Nanobody mutations against a dodecin domain protein

The target is the dodecin domain-containing protein of Rhodopila globiformis: MAVASVTKITAASADGFDAAVREGLERANKTLRNITGLHVMEQKASVNNGKISEYRVTMEVTFILES

The starting nanobody, numbered sequentially rather than by an antibody scheme, is: QVQLQESGGGLVMTGGSLRLSCAVSGRTSSVLTMAWFRQAPGKEREFVSGMNTILDRTYSADSVKDRFTISRDKTKNTVYLQMNSLKPEDTAVYYCAATSRLRIDGLPPEDEYKYWGQGTQVTVSS

Structure prediction before any mutation:
């Protein structure tokens, strides 16, 4: 097996935590190759005028650094 | 924190069907992977079927893949295991398990599931 690397990213969506995870994965796929897994570390929400305005997830993305 | 509650177990004749339910509550959005495991008396717990909630990919053990189907109702935060053509060897306590980890290909191994239900008994009689 080649070297695996883990990077931490934060992604956000107005549509929910699941949507934020999907957005984060989609964005990571544009710059990282060979993503093998995700691990959700934190979930936070921003509140404006008593309503949730943004859902944020912080997650670790695992990927393989092989040529 | 996540809580899991299984239901739908019971006694059924060989060839019959059951549908197990796993109700998920608490921080349900942190759950990326759900799986069913089972343990028969005197045996080690074994993987049955599972799915990831992001890619909607499902996986089943070879012994059940043609008979058992896993599905999810997103609106009810409930995962189901439809068990058809049941055999006496399917007799076991069935557990629902969940994790905030996801594998792009395959499922996390059993020791990565952080949350477990209490189990529901399935008994298949001749």
């Amino acid at each position: 097996m080649a070297v695996a690397s883990v990077t931490k990213i934060t992604a956000a969506s107005a549509d929910g935590f699941d949507a934020a995870v999907r957005e984060g994965l989609e964005r990571a796929n544009k710059t990282l190759r060979n993503i093998t897994g995700l691990h959700v570390m934190e979930q936070k929400a921003s509140v404006n005028n008593g309503k949730i305005s943004e859902y944020r997830v912080t997650m670790e993305v695992t990927f393989i650094l092989e040529s | 924190q996540v809580q899991l509650q299984e239901s739908g177990g019971g006694l059924v004749m060989t060839g019959g069907s059951l549908r197990l339910s796993c109700a998920v509550s608490g921080r349900t959005s942190s759950v990326l992977t759900m799986a069913w495991f089972r343990q028969a008396p005197g045996k080690e717990r074994e993987f049955v079927s599972g799915m990831n909630t992001i890619l909607d990919r499902t996986y089943s053990a070879d012994s059940v893949k043609d008979r058992f189907t896993i599905s999810r109702d997103k609106t009810k935060n409930t995962v189901y295991l439809q068990m058809n053509s049941l055999k006496p060897e399917d007799t076991a306590v069935y557990y629902c398990a969940a994790t905030s980890r996801l594998r792009i290909d395959g499922l996390p191994p059993e020791d990565e599931y952080k949350y477990w239900g209490q189990g529901t008994q399935v008994t298949v009689s001749s």

Every structure here, and every gain, loss or lack of change, is computed rather than measured.

What happens when the binder takes Ser29 to Arg, Ser30 to Ala and Leu32 to Ala? In CDR1, Ser29 rests on target Phe17 and hydrogen bonds to target Gln43, which Ser30 grazes, while Leu32 lies against target Val40. Computed binding goes down, and the starting design remains the incumbent. No reliable pose emerges; arginine may crowd a small site, or alanine may leave a gap.

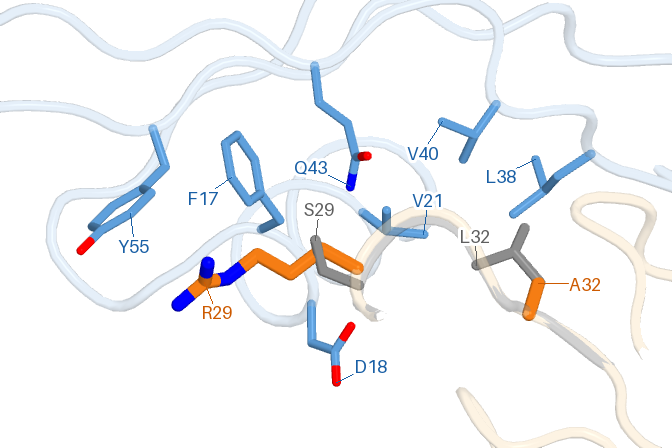
Binder Ser29 to Arg and Leu32 to Ala near target Phe17, Val40 and Gln43, with old side chains gray, new ones orange and target residues blue. In every panel, a dashed line is a polar contact in that particular model; some don't hold up in repeat predictions, and the text doesn't count them.

How does the binder fare with Arg27 to Glu, Ile54 to Leu and Ser100 to Pro? Arg27 hydrogen bonds to target Gln43, and Ile54 in CDR2 touches target Val21. Ser100 in CDR3 hydrogen bonds to target His39 and pairs its backbone with target Val40. The design is predicted to destabilize the complex, and its placement is uncertain. Proline lacks an amide hydrogen and could disrupt that pairing, though it is not tested alone.

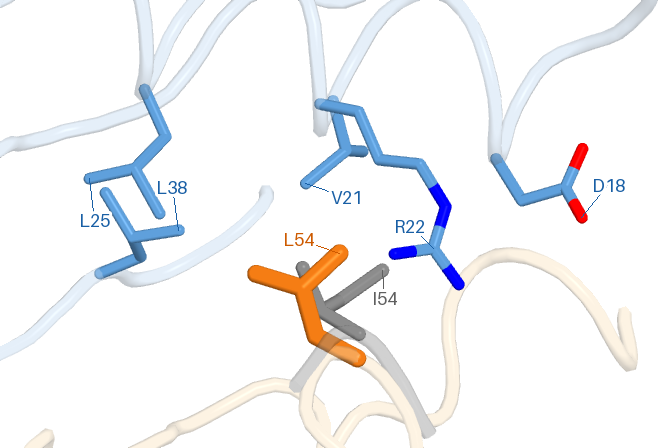
Binder Ile54 to Leu beside target Val21, Arg22 and Leu25.

What about Arg27 to Met, Ser100 to Thr and Leu102 to Tyr? Binder Arg27 bonds to target Gln43, while binder Ser100 and Leu102 pair with the target strand at Val40 and Leu38. These mutations are predicted to be damaging, with no dependable pose. Threonine and tyrosine both suit strands, so their added bulk, or the loss of arginine's hydrogen bond, seems the likelier trouble.

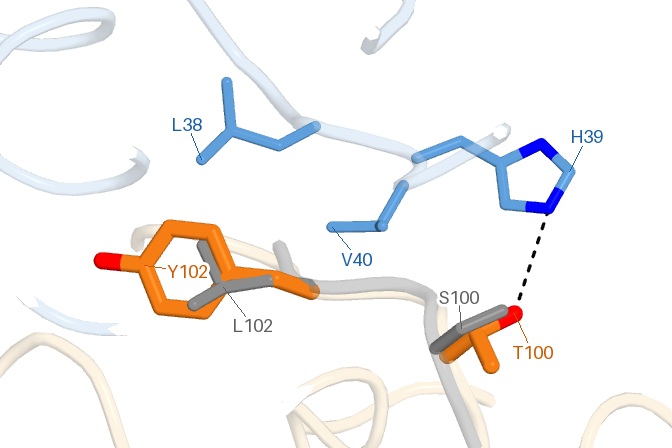
Binder Leu102 to Tyr and Ser100 to Thr along target Leu38, His39 and Val40.

What follows from Ser29 to Asp, Thr53 to Val and Arg101 to Ile? Binder Ser29 meets target Phe17 and Gln43, binder Thr53 has a backbone hydrogen bond with target Arg22, and binder Arg101 leans on and bonds to target His39. Computed binding falls, and the model cannot settle the complex. Aspartate may be unwelcome near the target's acidic Asp18, and isoleucine's side chain cannot hydrogen bond to histidine.

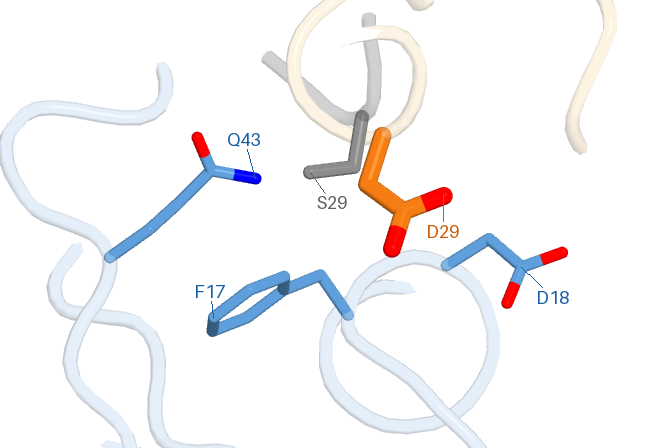
Binder Ser29 to Asp near target Phe17, Asp18 and Gln43.

How do Ser29 to Asn, Ser30 to Thr and Leu102 to Tyr play out? The two binder serines sit by target Gln43, and binder Leu102 shares a backbone bond with target Leu38. The combination is predicted to be damaging and yields no trustworthy pose. All three side chains grow, which suggests crowding without showing where.

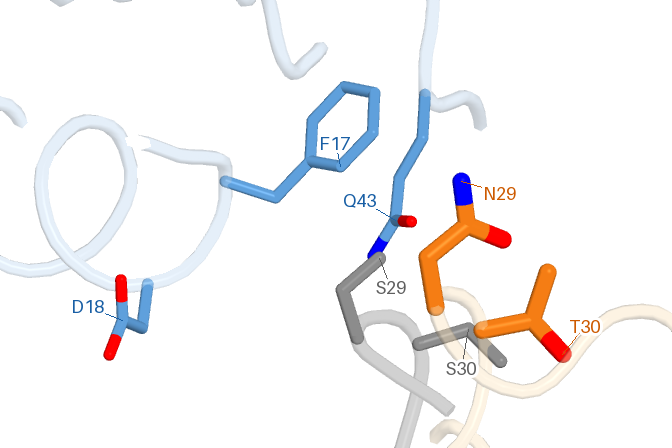
Binder Ser29 to Asn and Ser30 to Thr near target Phe17, Asp18 and Gln43.

What if CDR3 receives Ser100 to Glu, Arg103 to Tyr and Ile104 to Pro? Binder Ser100 holds target His39 and Val40, and binder Arg103 brushes target Thr36 and Gly37. Binder Ile104 nestles against target Leu25, Ile35 and Thr36, pairing backbones with the last. The design is predicted to destabilize the complex, leaving the pose unresolved. Glutamate and proline may disturb both ends of the strand pairing.

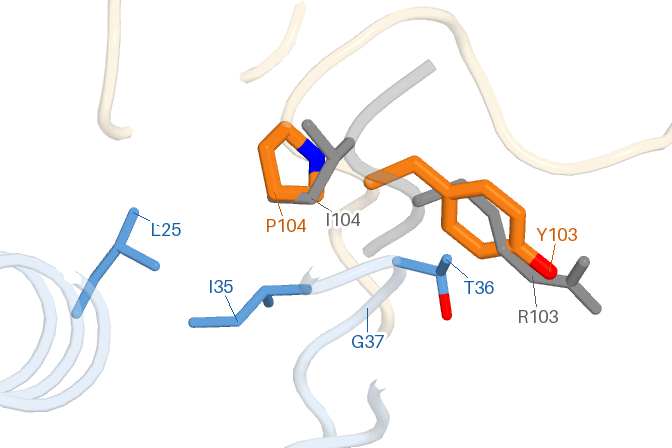
Binder Ile104 to Pro and Arg103 to Tyr beside target Leu25, Ile35, Thr36 and Gly37.

And Ile54 to Arg with Ser100 to Asp and Arg103 to Tyr? Binder Ile54 touches target Val21, Ser100 bonds to target His39 and Val40, and Arg103 skims target Thr36 and Gly37. Computed binding goes down, with no convincing arrangement of the chains. An arginine near target Arg22 could be repelled, and aspartate may fit serine's site poorly.

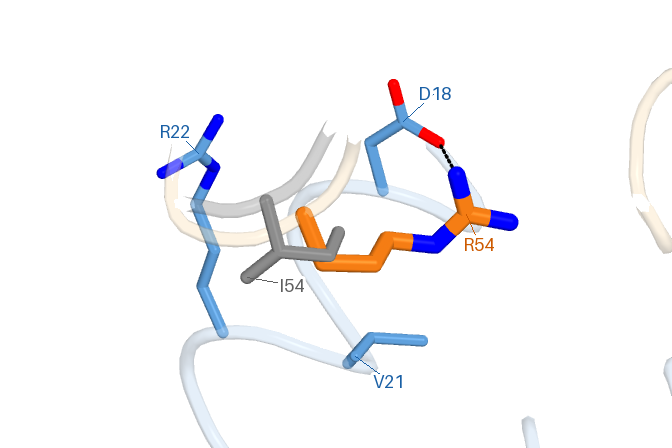
Binder Ile54 to Arg near target Asp18, Val21 and Arg22.

What does Ile104 to Phe do alone? This binder isoleucine lies against target Leu25, Ile35 and Thr36. The mutation is predicted to be damaging, and the binder has no reliable placement. Both side chains are hydrophobic, so shape probably matters: a broad, flat ring may not fit where a compact, branched chain does.

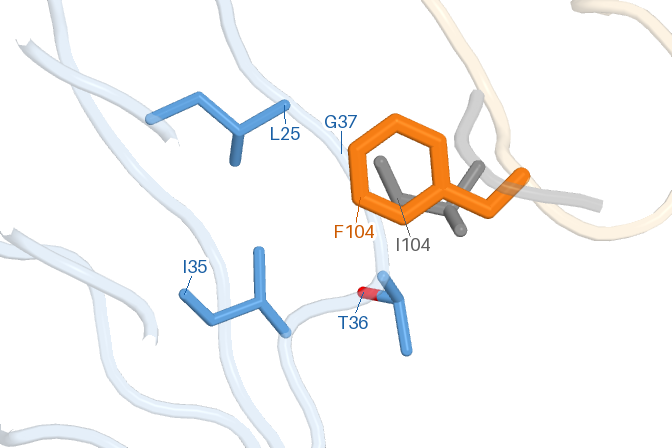
Binder Ile104 to Phe among target Leu25, Ile35, Thr36 and Gly37.

What about Thr53 to Val alone? Binder Thr53 has its backbone hydrogen bond with target Arg22. The mutation is predicted to be tolerated, with about the same computed binding, so the incumbent stays. Valine only grazes target Arg22, while binder Leu102 gains packing on target Leu38. The similar shape of valine probably makes the swap easy, and the other two mutations in the earlier design containing it become the likelier culprits.

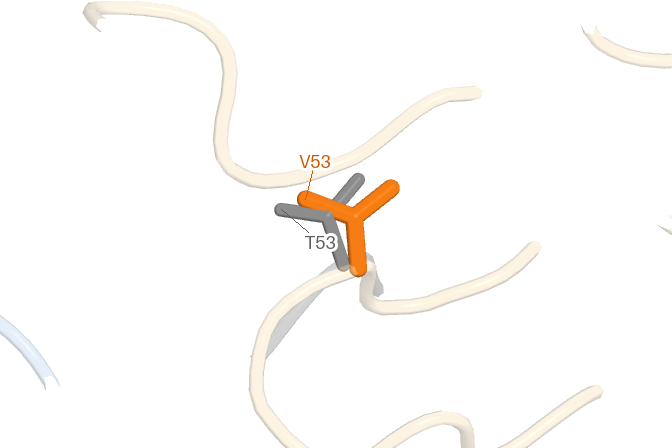
Binder Thr53 to Val in close-up.

How does the complex respond to Leu32 to Gly? Binder Leu32 rests on target Val40. Computed binding drops, and no firm pose is found. Glycine removes the hydrophobic side chain and adds flexibility, either of which could unsettle CDR1.

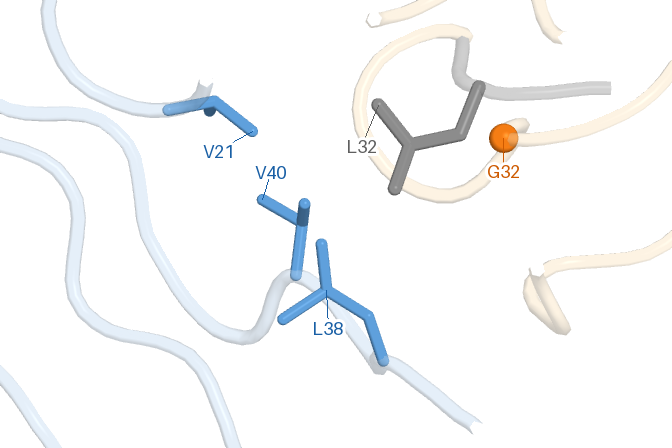
Binder Leu32 to Gly near target Val21, Leu38 and Val40.

What comes of Arg27 to Phe, Val31 to Thr and Arg103 to Tyr? Binder Arg27 bonds to target Gln43, Val31 has no lasting contact, and Arg103 skims target Thr36 and Gly37. The design is predicted to be advantageous and becomes the incumbent, carrying all three forward. Phe27 now lies against target Phe17 and Gln43, while Thr31 and Tyr103 touch no more than their predecessors. Binder Thr28 gains a hydrogen bond to the backbone of target Asp18. Binder Ser29 gains packing on target Val40 and Gln43 but loses its backbone bond to the latter, and binder Leu32 leaves target Val40. Aromatic packing is a plausible reason, though no mutation here is isolated.

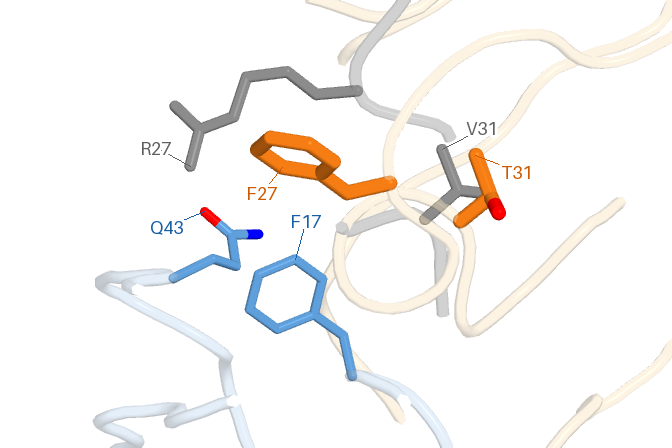
Binder Arg27 to Phe and Val31 to Thr with target Phe17 and Gln43.

What does Leu55 to Lys do in CDR2? Binder Leu55 makes only glancing contact with target Leu25. The mutation is predicted to stabilize the complex greatly, and this design becomes the incumbent. Lys55 has no steady target contact, but the pose shifts. Binder Thr28 and Thr31 settle on target Phe17, and binder Ser30 on target Asp18. In exchange, binder Phe27 leaves target Phe17, Ser29 leaves target Val40, and Thr28 loses its bond to target Asp18. Lysine may suit an exposed position better than leucine, but its own contacts do not explain the gain.

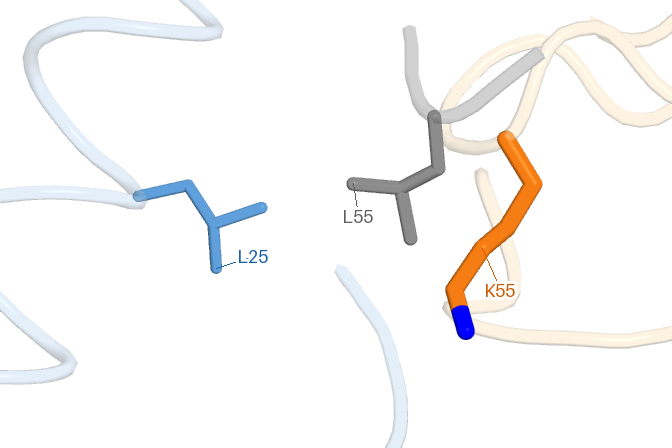
Binder Leu55 to Lys with target Leu25.

What happens with Ser100 to Glu, Arg101 to Leu and Ile104 to Arg? Binder Ser100 now hydrogen bonds to target His39 and Val40 and presses on the valine. Binder Arg101 leans on target His39, and Ile104 covers target Leu25 and Ile35 through Gly37. Computed binding goes down steeply, with no credible pose. Long, charged side chains at 100 and 104 probably suit these closely packed sites badly.

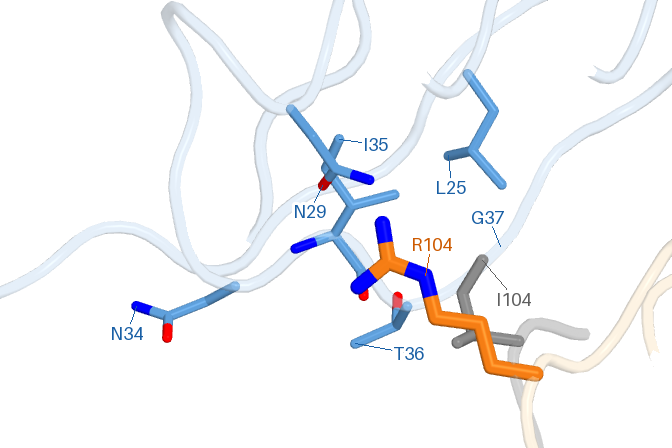
Binder Ile104 to Arg near target Leu25, Ile35, Thr36 and Gly37.

How does Ile54 to Leu fare by itself? In the incumbent, binder Ile54 rests on target Leu25 and has a backbone hydrogen bond with target Arg22. The mutation is predicted to be severely damaging. Leucine merely brushes target Val21, Arg22, Leu25 and Leu38. Binder Ser29 gains target Phe17, but binder Phe27, Thr28 and Ser30 lose their packing on target Gln43, Phe17 and Asp18, respectively. The two residues are isomers, so isoleucine's branching close to the backbone probably helps seat the binder against the helix.

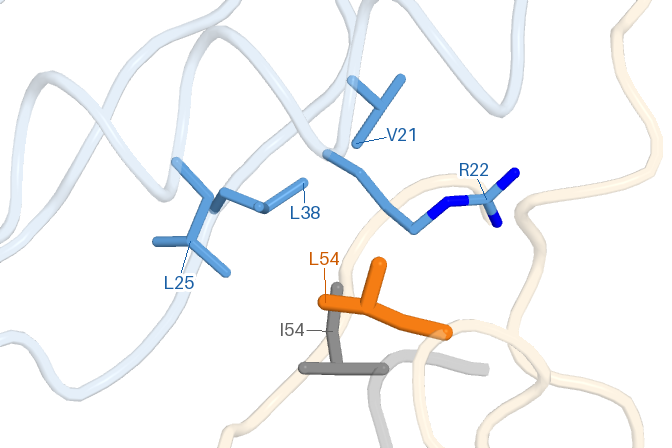
Binder Ile54 to Leu beside target Val21, Arg22, Leu25 and Leu38.

What about Phe27 to Arg, Ser100 to Gly and Arg101 to Ile? Binder Phe27 lies on target Val40 and Gln43, Ser100 bonds to target His39 and Val40, and Arg101 rests on that histidine. The design is predicted to destabilize the complex heavily, and its pose is undetermined. It gives up both an aromatic ring and serine's hydroxyl, and either loss could contribute.

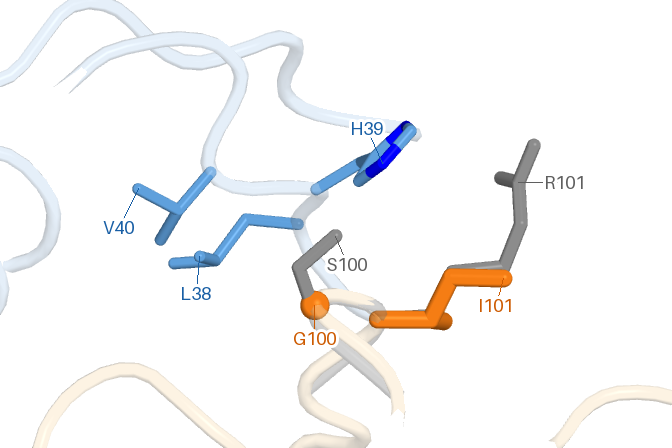
Binder Ser100 to Gly and Arg101 to Ile along target Leu38, His39 and Val40.

What is the effect of Thr31 to Pro? Binder Thr31 now touches target Phe17, Asp18 and Gln43, hydrogen bonding to the glutamine. Computed binding falls sharply. Proline makes no lasting contact, and the pose moves. Binder Phe27, Ser30 and Thr53 lose contacts, while features of the starting design return: binder Leu32 on target Val40, Ile54 on target Val21, and framework Arg72 near the like-charged target Arg22. Threonine's hydroxyl, or a backbone free of proline's constraint, seems to support the incumbent's pose.

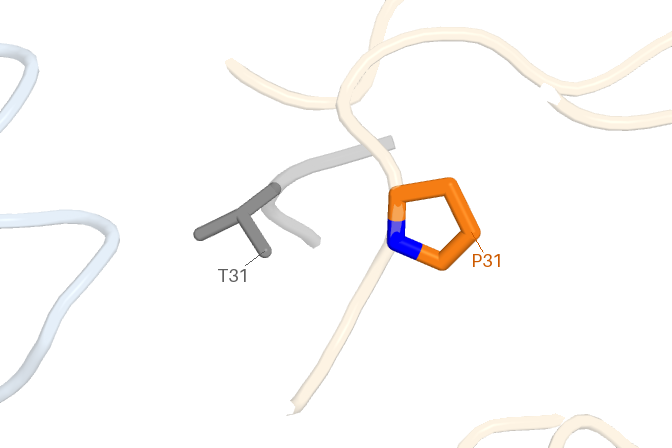
Binder Thr31 to Pro in close-up.

What do Ile54 to Val, Leu102 to Ile and Ile104 to Thr bring? Both binder isoleucines touch target Leu25, and binder Leu102 pairs with target Leu38 while resting on target Val40. Together the mutations are predicted to be highly damaging, and no reliable pose remains. Shortening both isoleucines may leave the hydrophobic patch poorly covered.

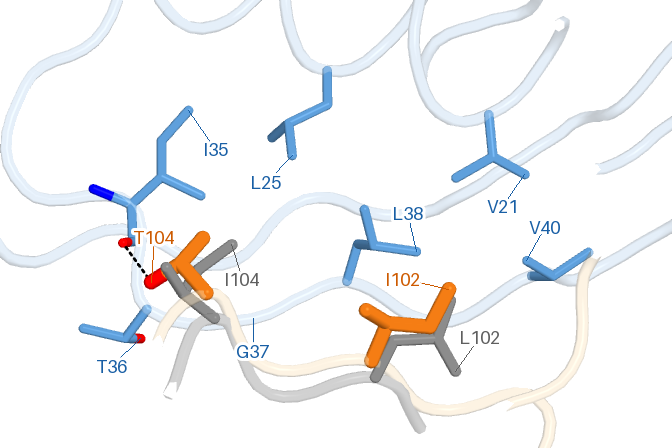
Binder Ile104 to Thr and Leu102 to Ile near target Leu25, Ile35, Leu38 and Val40.

How does the binder respond to Thr31 to Leu, Ile54 to Asp and Arg101 to Leu? Thr31 bonds to target Gln43, Ile54 meets target Arg22 and Leu25, and Arg101 leans on target His39. Computed binding goes far down, without a well-defined pose. Losing a hydroxyl and placing a charge by target Leu25 are both plausible causes.

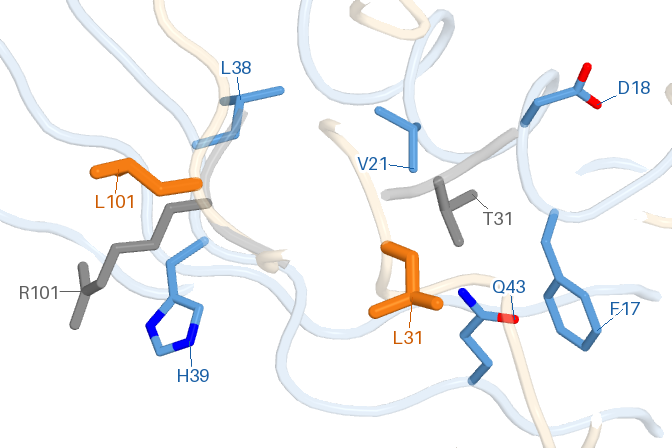
Binder Arg101 to Leu and Thr31 to Leu near target Phe17, Asp18, His39 and Gln43.

The best design overall carries Arg27 to Phe, Val31 to Thr, Leu55 to Lys and Arg103 to Tyr. Its predicted binding is far better than the start's, and its interface is modelled with moderate confidence: QVQLQESGGGLVMTGGSLRLSCAVSGFTSSTLTMAWFRQAPGKEREFVSGMNTIKDRTYSADSVKDRFTISRDKTKNTVYLQMNSLKPEDTAVYYCAATSRLYIDGLPPEDEYKYWGQGTQVTVSS

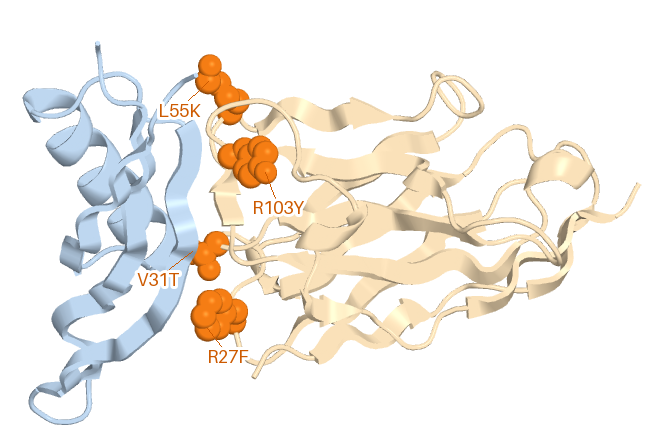
The whole final complex, with the target pale blue, the binder pale orange and the mutated side chains as orange spheres.

So what does this target want? The predictions favor a CDR3 that pairs backbones with target Thr36, Leu38 and Val40, using binder Ile104, Leu102 and Ser100, with Arg101 against target His39. They favor isoleucine at both 54 and 104, flanking target Leu25. In CDR1 they favor Phe27 over target Val40 and Gln43, and Thr31 between target Phe17 and Gln43. They also prefer lysine to leucine at binder position 55, in a pose where binder Asp56 and Lys74 form salt bridges with target Arg22 and Asp18.

The clearest things to avoid, each predicted to be damaging alone, are leucine at 54, phenylalanine at 104, proline at 31 and, in the starting pose, glycine at 32. Every design that changes binder Ser29, Ser100, Arg101 or Leu102 also loses computed binding, but always with other mutations present, so the case for keeping each is less certain.